A tryptophan, one of two set a turn apart on a helix, was the most distinctive residue of the site. Around it lay nonpolar side chains from neighboring strands and a loop bearing two glutamates. The target was a ParB N-terminal domain-containing protein from Actinomycetes, and the binder was a nanobody (VHH). Every complex described here was modeled, and every outcome was predicted from those models rather than measured.

Target sequence: MSQREFFQFLAYRWDVTKAQQIAATLPVHRFDPQPWFGWLNAVALNEEHISTVDLDRPIIAVRLREAEGNAMIIDGWHRIARAQREGVTALPIVVLSEDQEYQVRIFGGDKPGKHGS

Starting nanobody: EVQLQASGGGFVQPGGSLRLSCAASGATSNPFLMGWFRQAPGKEREFVSAIMLAKGGPHYYADSVKGRFTISRDNSKNTVYLQMNSLRAEDTATYYCAWHRRAAVDPTSDYWGQGTQVTVSS

Folding the sequences together gives this model.
């Protein structure tokens, strides 16, 4: 899509389009999505899109400085849902560093929102 | 090895309040997300609320509980609370806490505590 994409969760909002640009310069790893399956109910998903997503497109996770570098998935939740349905145990992923995450963070934590959120 | 204990359920009249607790114990862990889910008889488990173990305690609520439920944490005790106010019959369910730890590329485990029953009835 040519439009800007966003992801919002836990009072954080991220610019996914910018994250995708940064991710294109980073190494791709593989990960088992199983630990995230229980959290699929915590995000909004379009059921019709799950069967059509490209599993070869890397998931994007970001490391949060205020969470001791733990990573949050900000792009690829439909791919994780498809992996659950199809029994896929390895997906490609790119992980943005804490500094890169802060650059793509729109608001959340110590970064205030500009739109009243 | 991590053990989650959800407690604080009970019987309450509509409009009443309950406070649930989820305590984590066991081996050293690096928790990231702690959350509450619930399951009523004959229904699928649904998300209620989550909190990130980070500065400021970022949190989120399902629309059905927003304004009535409050999630909070006590870092010194590794405990997450769910304050449930203005309870309604449709809040009747077994409430489960869940814990997700570690970064997406590291080995992780998804822990679920035993549930605690909440019954809202006149």
């Amino acid at each position: 899509m040519s439009q800007r994409e966003f992801f919002q969760f836990l009072a954080y909002r991220w610019d996914v389009t910018k994250a995708q640009q940064i991710a294109a310069t980073l190494p791709v790893h593989r990960f088992d999505p199983q630990p995230w399956f229980g959290w699929l109910n915590a995000v909004a998903l379009n059921e019709e899109h799950i069967s059509t997503v490209d599993l070869d497109r890397p998931i994007i996770a970001v490391r949060l400085r205020e969470a001791e570098g733990n990573a949050m998935i900000i792009d690829g939740w439909h791919r994780i849902a498809r992996a659950q349905r199809e029994g896929v145990t390895a997906l490609p992923i790119v992980v943005l560093s804490e500094d890169q995450e802060y650059q793509v963070r729109i608001f959340g934590g110590d970064k205030p929102g500009k739109h009243g959120s | 090895e991590v053990q989650l204990q959800a407690s604080g359920g009970g019987f309450v009249q509509p409009g009443g309040s309950l406070r649930l607790s989820c305590a984590a114990s066991g081996a050293t862990s690096n928790p990231f997300l702690m959350g509450w889910f619930r399951q009523a008889p004959g229904k699928e488990r649904e998300f209620v609320s989550a909190i990130m173990l980070a500065k400021g305690g970022p949190h989120y609520y399902a629309d059905s509980v927003k304004g009535r439920f409050t999630i909070s944490r006590d870092n010194s005790k590794n405990t997450v609370y769910l304050q449930m106010n203005s309870l309604r019959a449709e809040d009747t369910a077994t409430y489960y806490c869940a814990w997700h730890r570690r970064a997406a590329v590291d080995p992780t485990s998804d822990y679920w505590g035993q549930g605690t029953q909440v019954t809202v009835s006149s």

Residues are numbered sequentially along each chain, not by an antibody scheme. Each design was made from the current lead, the best sequence up to that point, and compared with it.

F32V, in CDR1 of the starting nanobody, was predicted to make a poorer binder. The mutation replaced an aromatic ring with a short, branched side chain. Neither sequence could be placed reliably on the target, so no particular contact could explain the difference. The binder kept Phe32.

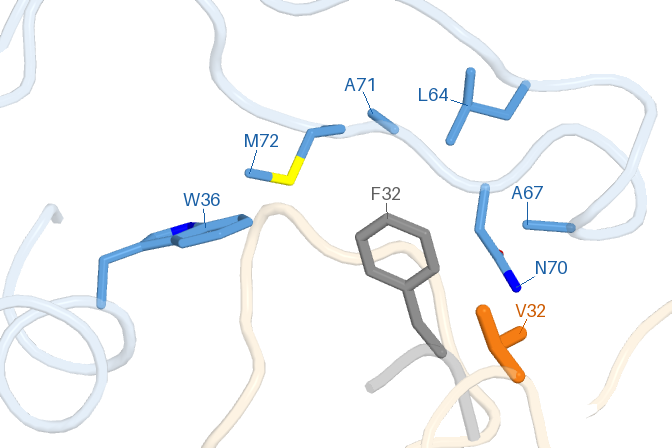
F32V, with the old side chain in gray, the new one in orange, and target residues including Trp36, Leu64 and Met72 in blue. Here and below, any dashes link polar atoms that lie close in one sampled model; the discussion ignores those that don't recur across predictions.

The H100I variant, altered in CDR3, was expected to bind much more strongly. With histidine the nanobody had no dependable position on the target, whereas Ile100 settled against the target's Trp36 and Trp39. Histidine has ring nitrogens that need partners when buried, so the pure hydrocarbon of isoleucine plausibly suited these broad aromatic surfaces better. This design became the current lead.

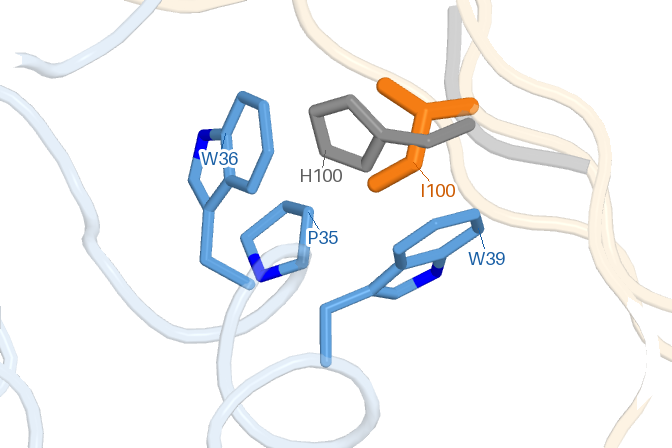
H100I beside target residues Pro35, Trp36 and Trp39.

In the model, H59I appeared to leave the nanobody much worse at binding the target. His59, in CDR2, had grazed the target's Leu10 and Ala11, and isoleucine only grazed Leu10. So small a change in contacts did not explain so large a loss. The substitution that had helped at binder position 100 did not transfer here, and His59 stayed.

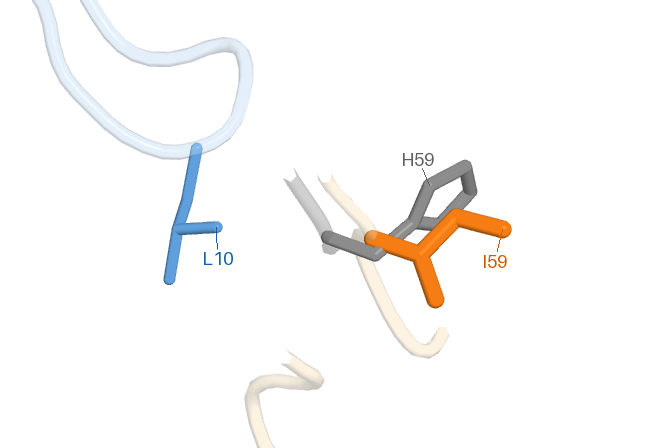
H59I beside target residue Leu10.

Introducing A50K led to a prediction of far looser binding. The methyl group of Ala50, in CDR2, had rested on the target's Trp39; with lysine, no credible complex emerged. A long, charged side chain probably found neither room nor a counter-charge against the tryptophan. The mutation was discarded.

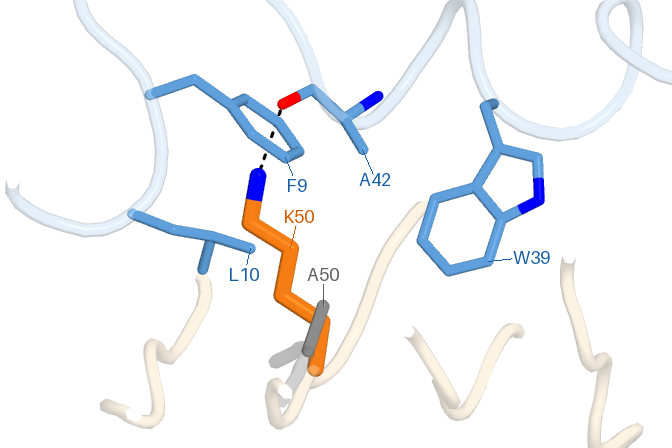
A50K with target residues Phe9, Leu10, Trp39 and Ala42.

After I100V, the predicted affinity was much lower. Valine still met the target's Trp36 and Trp39. Elsewhere, binder Phe37 and Arg102 picked up packing against target Asn41 and Asn70, respectively, while binder Thr108 lost its contact with target Pro35. These exchanges did not clearly account for the result, although valine, one carbon smaller, may have filled the space by the tryptophans less completely. Ile100 was retained.

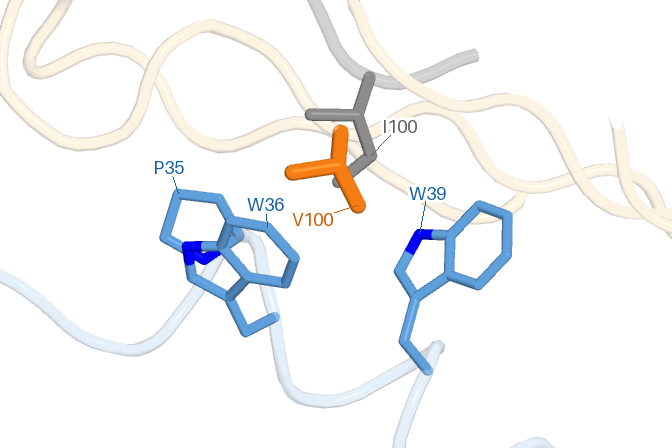
I100V beside target residues Pro35, Trp36 and Trp39.

P58F, in CDR2, was predicted to make a far poorer binder than the current lead. Proline had lain against the target's Leu10 and Tyr12, and phenylalanine reached Ala11 as well. Binder Lys55 gained a main-chain hydrogen bond with target Glu66, but binder Leu33 came away from target Trp36. Losing that packing, or the rigidity that proline lends a loop, may have outweighed the additions. Pro58 remained.

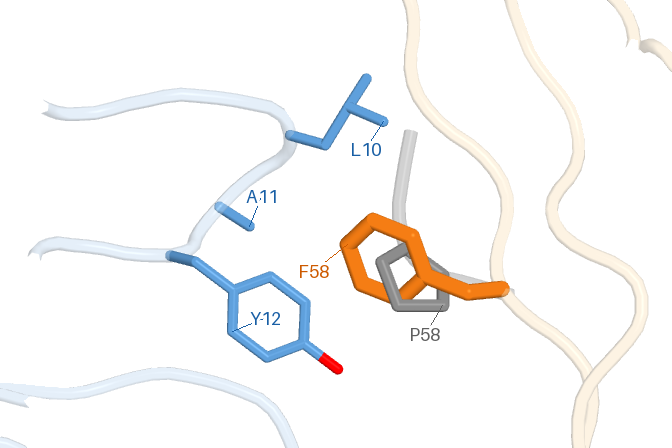
P58F with target residues Leu10, Ala11 and Tyr12.

The D110S variant was predicted to bind more strongly. Asp110, in CDR3, had sat against the target's Pro35. Serine preserved that contact and added a hydrogen bond to the proline's backbone. A hydroxyl can donate a hydrogen bond to a carbonyl oxygen, which a charged carboxylate cannot, and this offered a reasonable explanation for the gain. D110S joined H100I in the current lead.

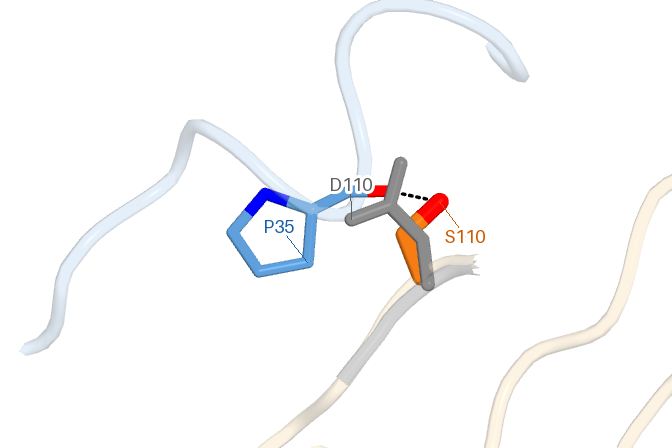
D110S beside target residue Pro35.

In the model, V105W+S110I appeared to leave the nanobody much worse at binding. Binder Val105 had only brushed target Arg63, while binder Ser110 had been hydrogen-bonded to target Pro35. The double mutant had no reliable placement. Tryptophan added considerable bulk and isoleucine removed the hydroxyl, so either could have been responsible. Neither was kept.

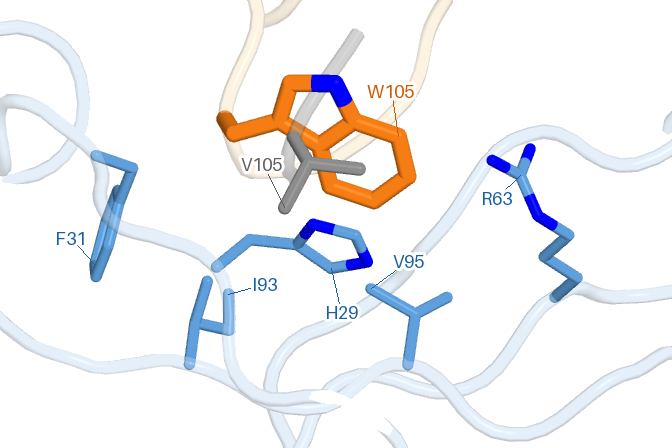
V105W among target residues His29, Phe31, Arg63, Ile93 and Val95.

Introducing R102M+T108V, both in CDR3, led to a prediction of tighter binding. Arg102 had made a hydrogen bond through its backbone to target Asn70. Met102 kept this bond, added a main-chain hydrogen bond with target Ala71, and nestled against the target's Phe31, Trp36 and Ala71. Val108 retained threonine's contact with target Pro35 and also reached Trp36.

Farther off, binder Asn30 gained a hydrogen bond to target Glu68, binder Met52 met target Ala67, and binder Leu33 gained a contact with target Leu10 as binder Pro58 lost one. Both mutations put nonpolar groups beside an aromatic patch, which probably favored its burial, but their separate contributions were unknown. They entered the current lead together.

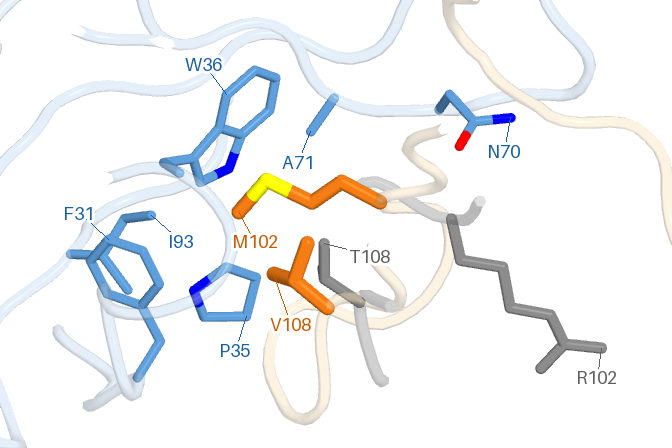
R102M+T108V with target residues including Phe31, Pro35, Trp36, Asn70 and Ala71.

After S110W, the computed affinity was far lower. Serine had both touched and hydrogen-bonded to target Pro35, whereas the tryptophan variant found no convincing position on the target. The large indole probably could not fit where the small hydroxyl had. Ser110 stayed.

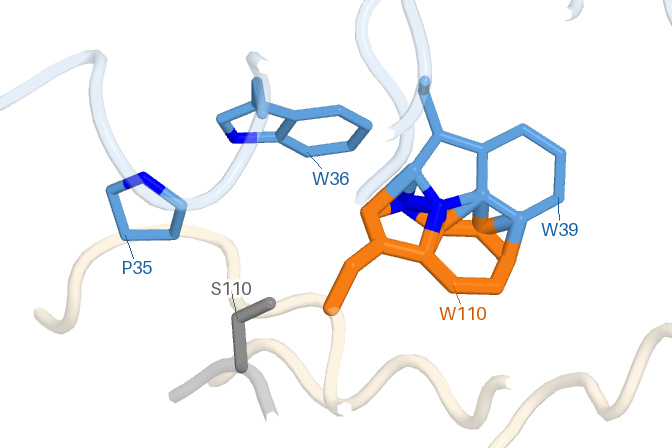
S110W beside target residues Pro35, Trp36 and Trp39.

R101H, in CDR3, was predicted to make a poorer binder than the current lead. Arginine had formed a salt bridge with target Glu68, and histidine instead made a hydrogen bond to target Asn70. Binder Pro58 regained target Leu10, but binder Phe32 and Met52 parted from target Trp36 and Tyr12, respectively. Shorter and mostly uncharged, histidine was presumably a weak substitute opposite the acidic loop. Arg101 was retained.

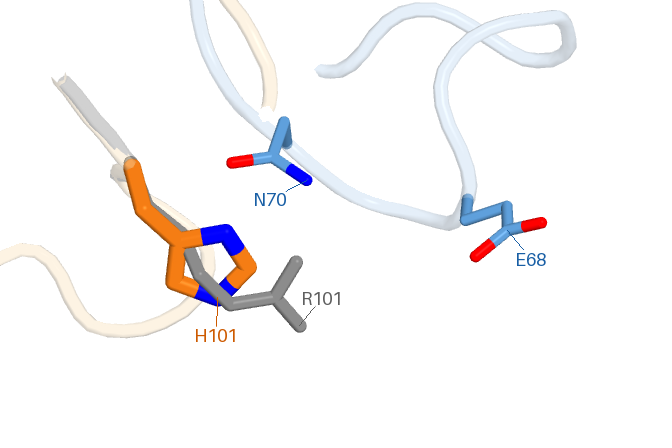
R101H with target residues Glu68 and Asn70.

The G35Y variant was expected to bind much less strongly. Gly35, in CDR1, had been just within reach of the target's Trp39, and with tyrosine the complex could no longer be modeled with confidence. Having no side chain, glycine may have left a hollow for the tryptophan that the new ring obstructed. The current lead was unchanged.

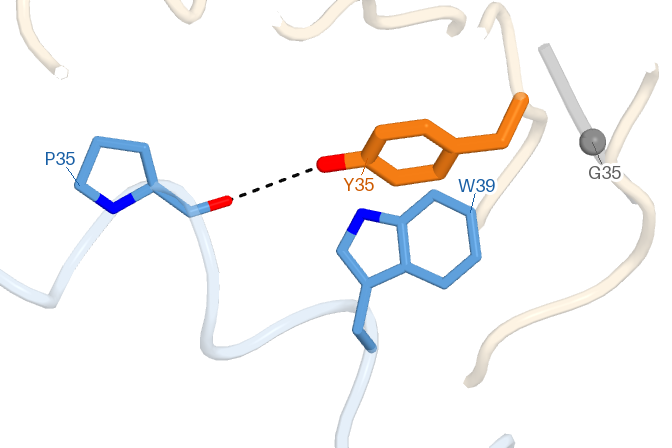
G35Y beside target residues Pro35 and Trp39.

In the model, R101G appeared to leave the nanobody far worse at binding. The salt bridge to target Glu68 disappeared, glycine made only glancing contact with target Asn70, and the binder shifted. Its Ser29 now touched target Glu68, and its Asn30 made backbone hydrogen bonds to target Glu68 and Asn70, but its Phe32 lost the target's Trp36, Asn70 and Ala71. Both replacements of Arg101 had thus removed the charge pair and disturbed Phe32, suggesting that arginine helped hold the binder in register. It was again kept.

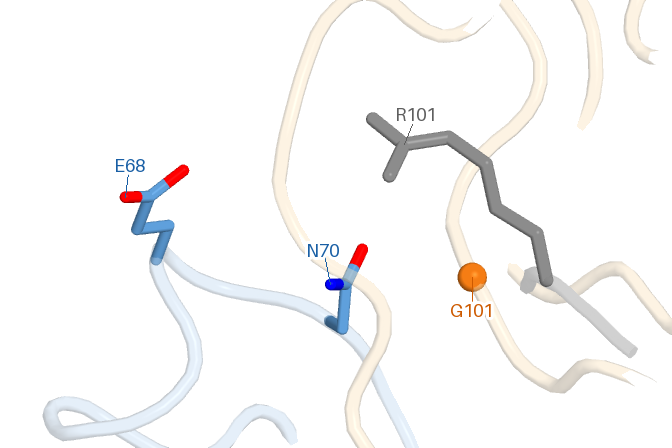
R101G with target residues Glu68 and Asn70.

Introducing G35S led to a prediction of much looser binding. Where glycine had lightly touched target Trp39, serine left the binder without a trustworthy placement, as tyrosine had. Since even a small side chain was poorly tolerated, the position probably required either empty space or glycine's backbone freedom. Gly35 remained.

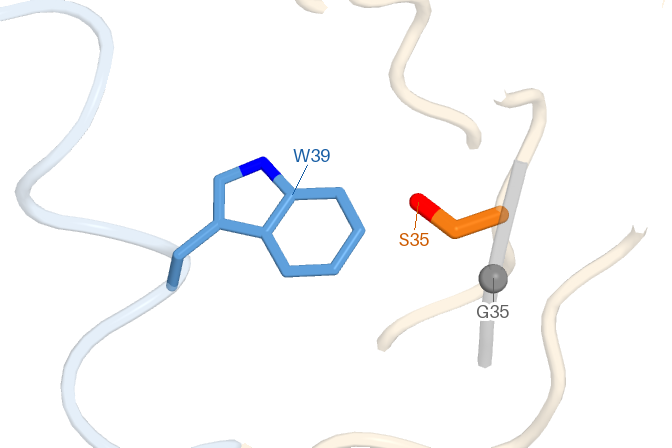
G35S beside target residue Trp39.

After D106N, in CDR3, the expected affinity was much lower. Asparagine kept aspartate's contact with target Phe31 and added hydrogen bonds to the backbone of target Arg30 and Phe31. Binder Val105 also gained target His29 and Val95, and binder Leu33 gained target Phe9. However, the binder's Phe32 and Leu33 both left target Trp36, and its Asn30 lost the bond to target Glu68. New contacts at the edge apparently could not repay losses at the center, and the mutation was dropped.

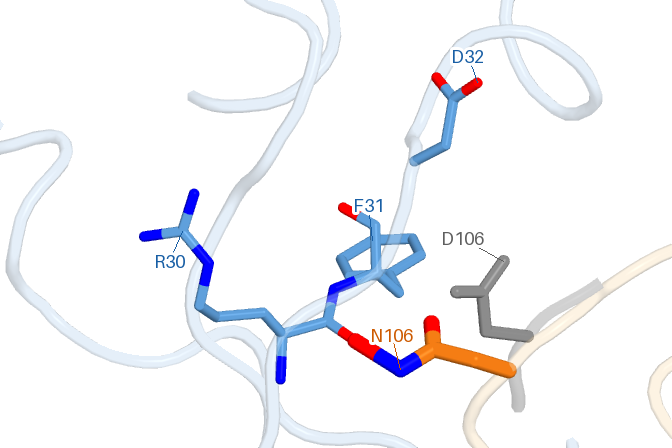
D106N with target residues Arg30, Phe31 and Asp32.

F32H+V105P was predicted to make a poorer binder than the current lead. Binder Phe32 had been lodged among the target's Trp36, Leu64, Ala67, Asn70, Ala71 and Met72, whereas histidine merely skimmed Asn70. Binder Val105 had lain against target Phe31 and Ile93, whereas proline scarcely reached Arg63. The binder's Met102 and Ala104 found new contacts, while its Met52, Ala103 and Asp106 lost others. Both mutations gave up nonpolar packing, a plausible cause that could not be assigned to either alone. Neither was carried forward.

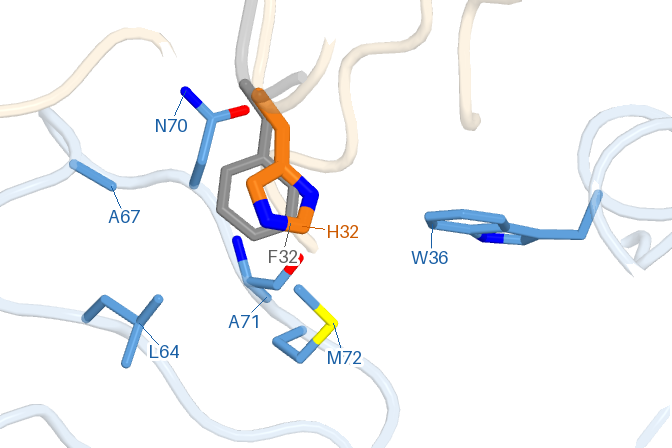
F32H among target residues including Trp36, Leu64, Asn70 and Met72.

The L33K+G35V variant was expected to bind far less strongly. Binder Leu33 had spanned the target's Leu10, Trp36 and Trp39, with binder Gly35 just touching Trp39, and the double mutant yielded no dependable complex. Lysine would have brought a charge onto a nonpolar surface, and valine added bulk where serine and tyrosine had already fared badly. Either might have sufficed, and both were discarded.

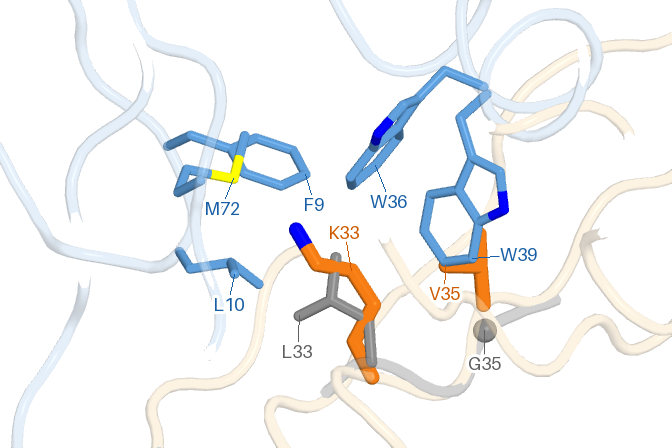
L33K+G35V laid onto the earlier design's pose, with target residues Phe9, Leu10, Trp36, Trp39 and Met72.

The best design overall carried H100I+R102M+T108V+D110S, all in CDR3. It was predicted to bind far better than the starting nanobody, and its interface was modeled with confidence.

Final sequence: EVQLQASGGGFVQPGGSLRLSCAASGATSNPFLMGWFRQAPGKEREFVSAIMLAKGGPHYYADSVKGRFTISRDNSKNTVYLQMNSLRAEDTATYYCAWIRMAAVDPVSSYWGQGTQVTVSS

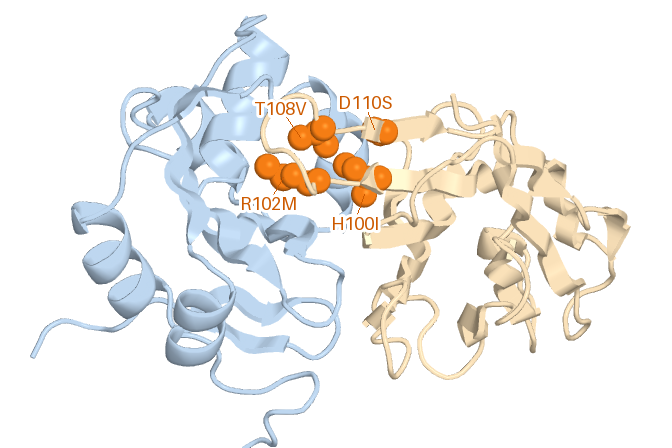
The whole final complex, with the target in pale blue, the binder in pale orange, and side chains that differ from the start as orange spheres.

Taken together, the predictions favored a close-fitting nonpolar surface around the target's Trp36 and Trp39, extending to its Phe31 and Pro35. On the binder, this meant isoleucine rather than histidine or valine at position 100, methionine and valine as a pair at 102 and 108, and the original Phe32 and Leu33. Near target Trp39 they favored leaving room, with binder Gly35 and Ala50. Polar side chains suited places with a matching partner: the long, positive Arg101 opposite target Glu68, and the small hydroxyl of Ser110 at the backbone of target Pro35.

The predictions disfavored any side chain tried at binder position 35, a long, charged one at 50, a bulky one at 110, and loss of the arginine at 101. They also favored keeping the binder's Pro58, His59 and Asp106, however modest their contacts looked. Designs that gained contacts elsewhere while drawing the binder's Phe32 or Leu33 away from target Trp36 were consistently predicted to bind less well.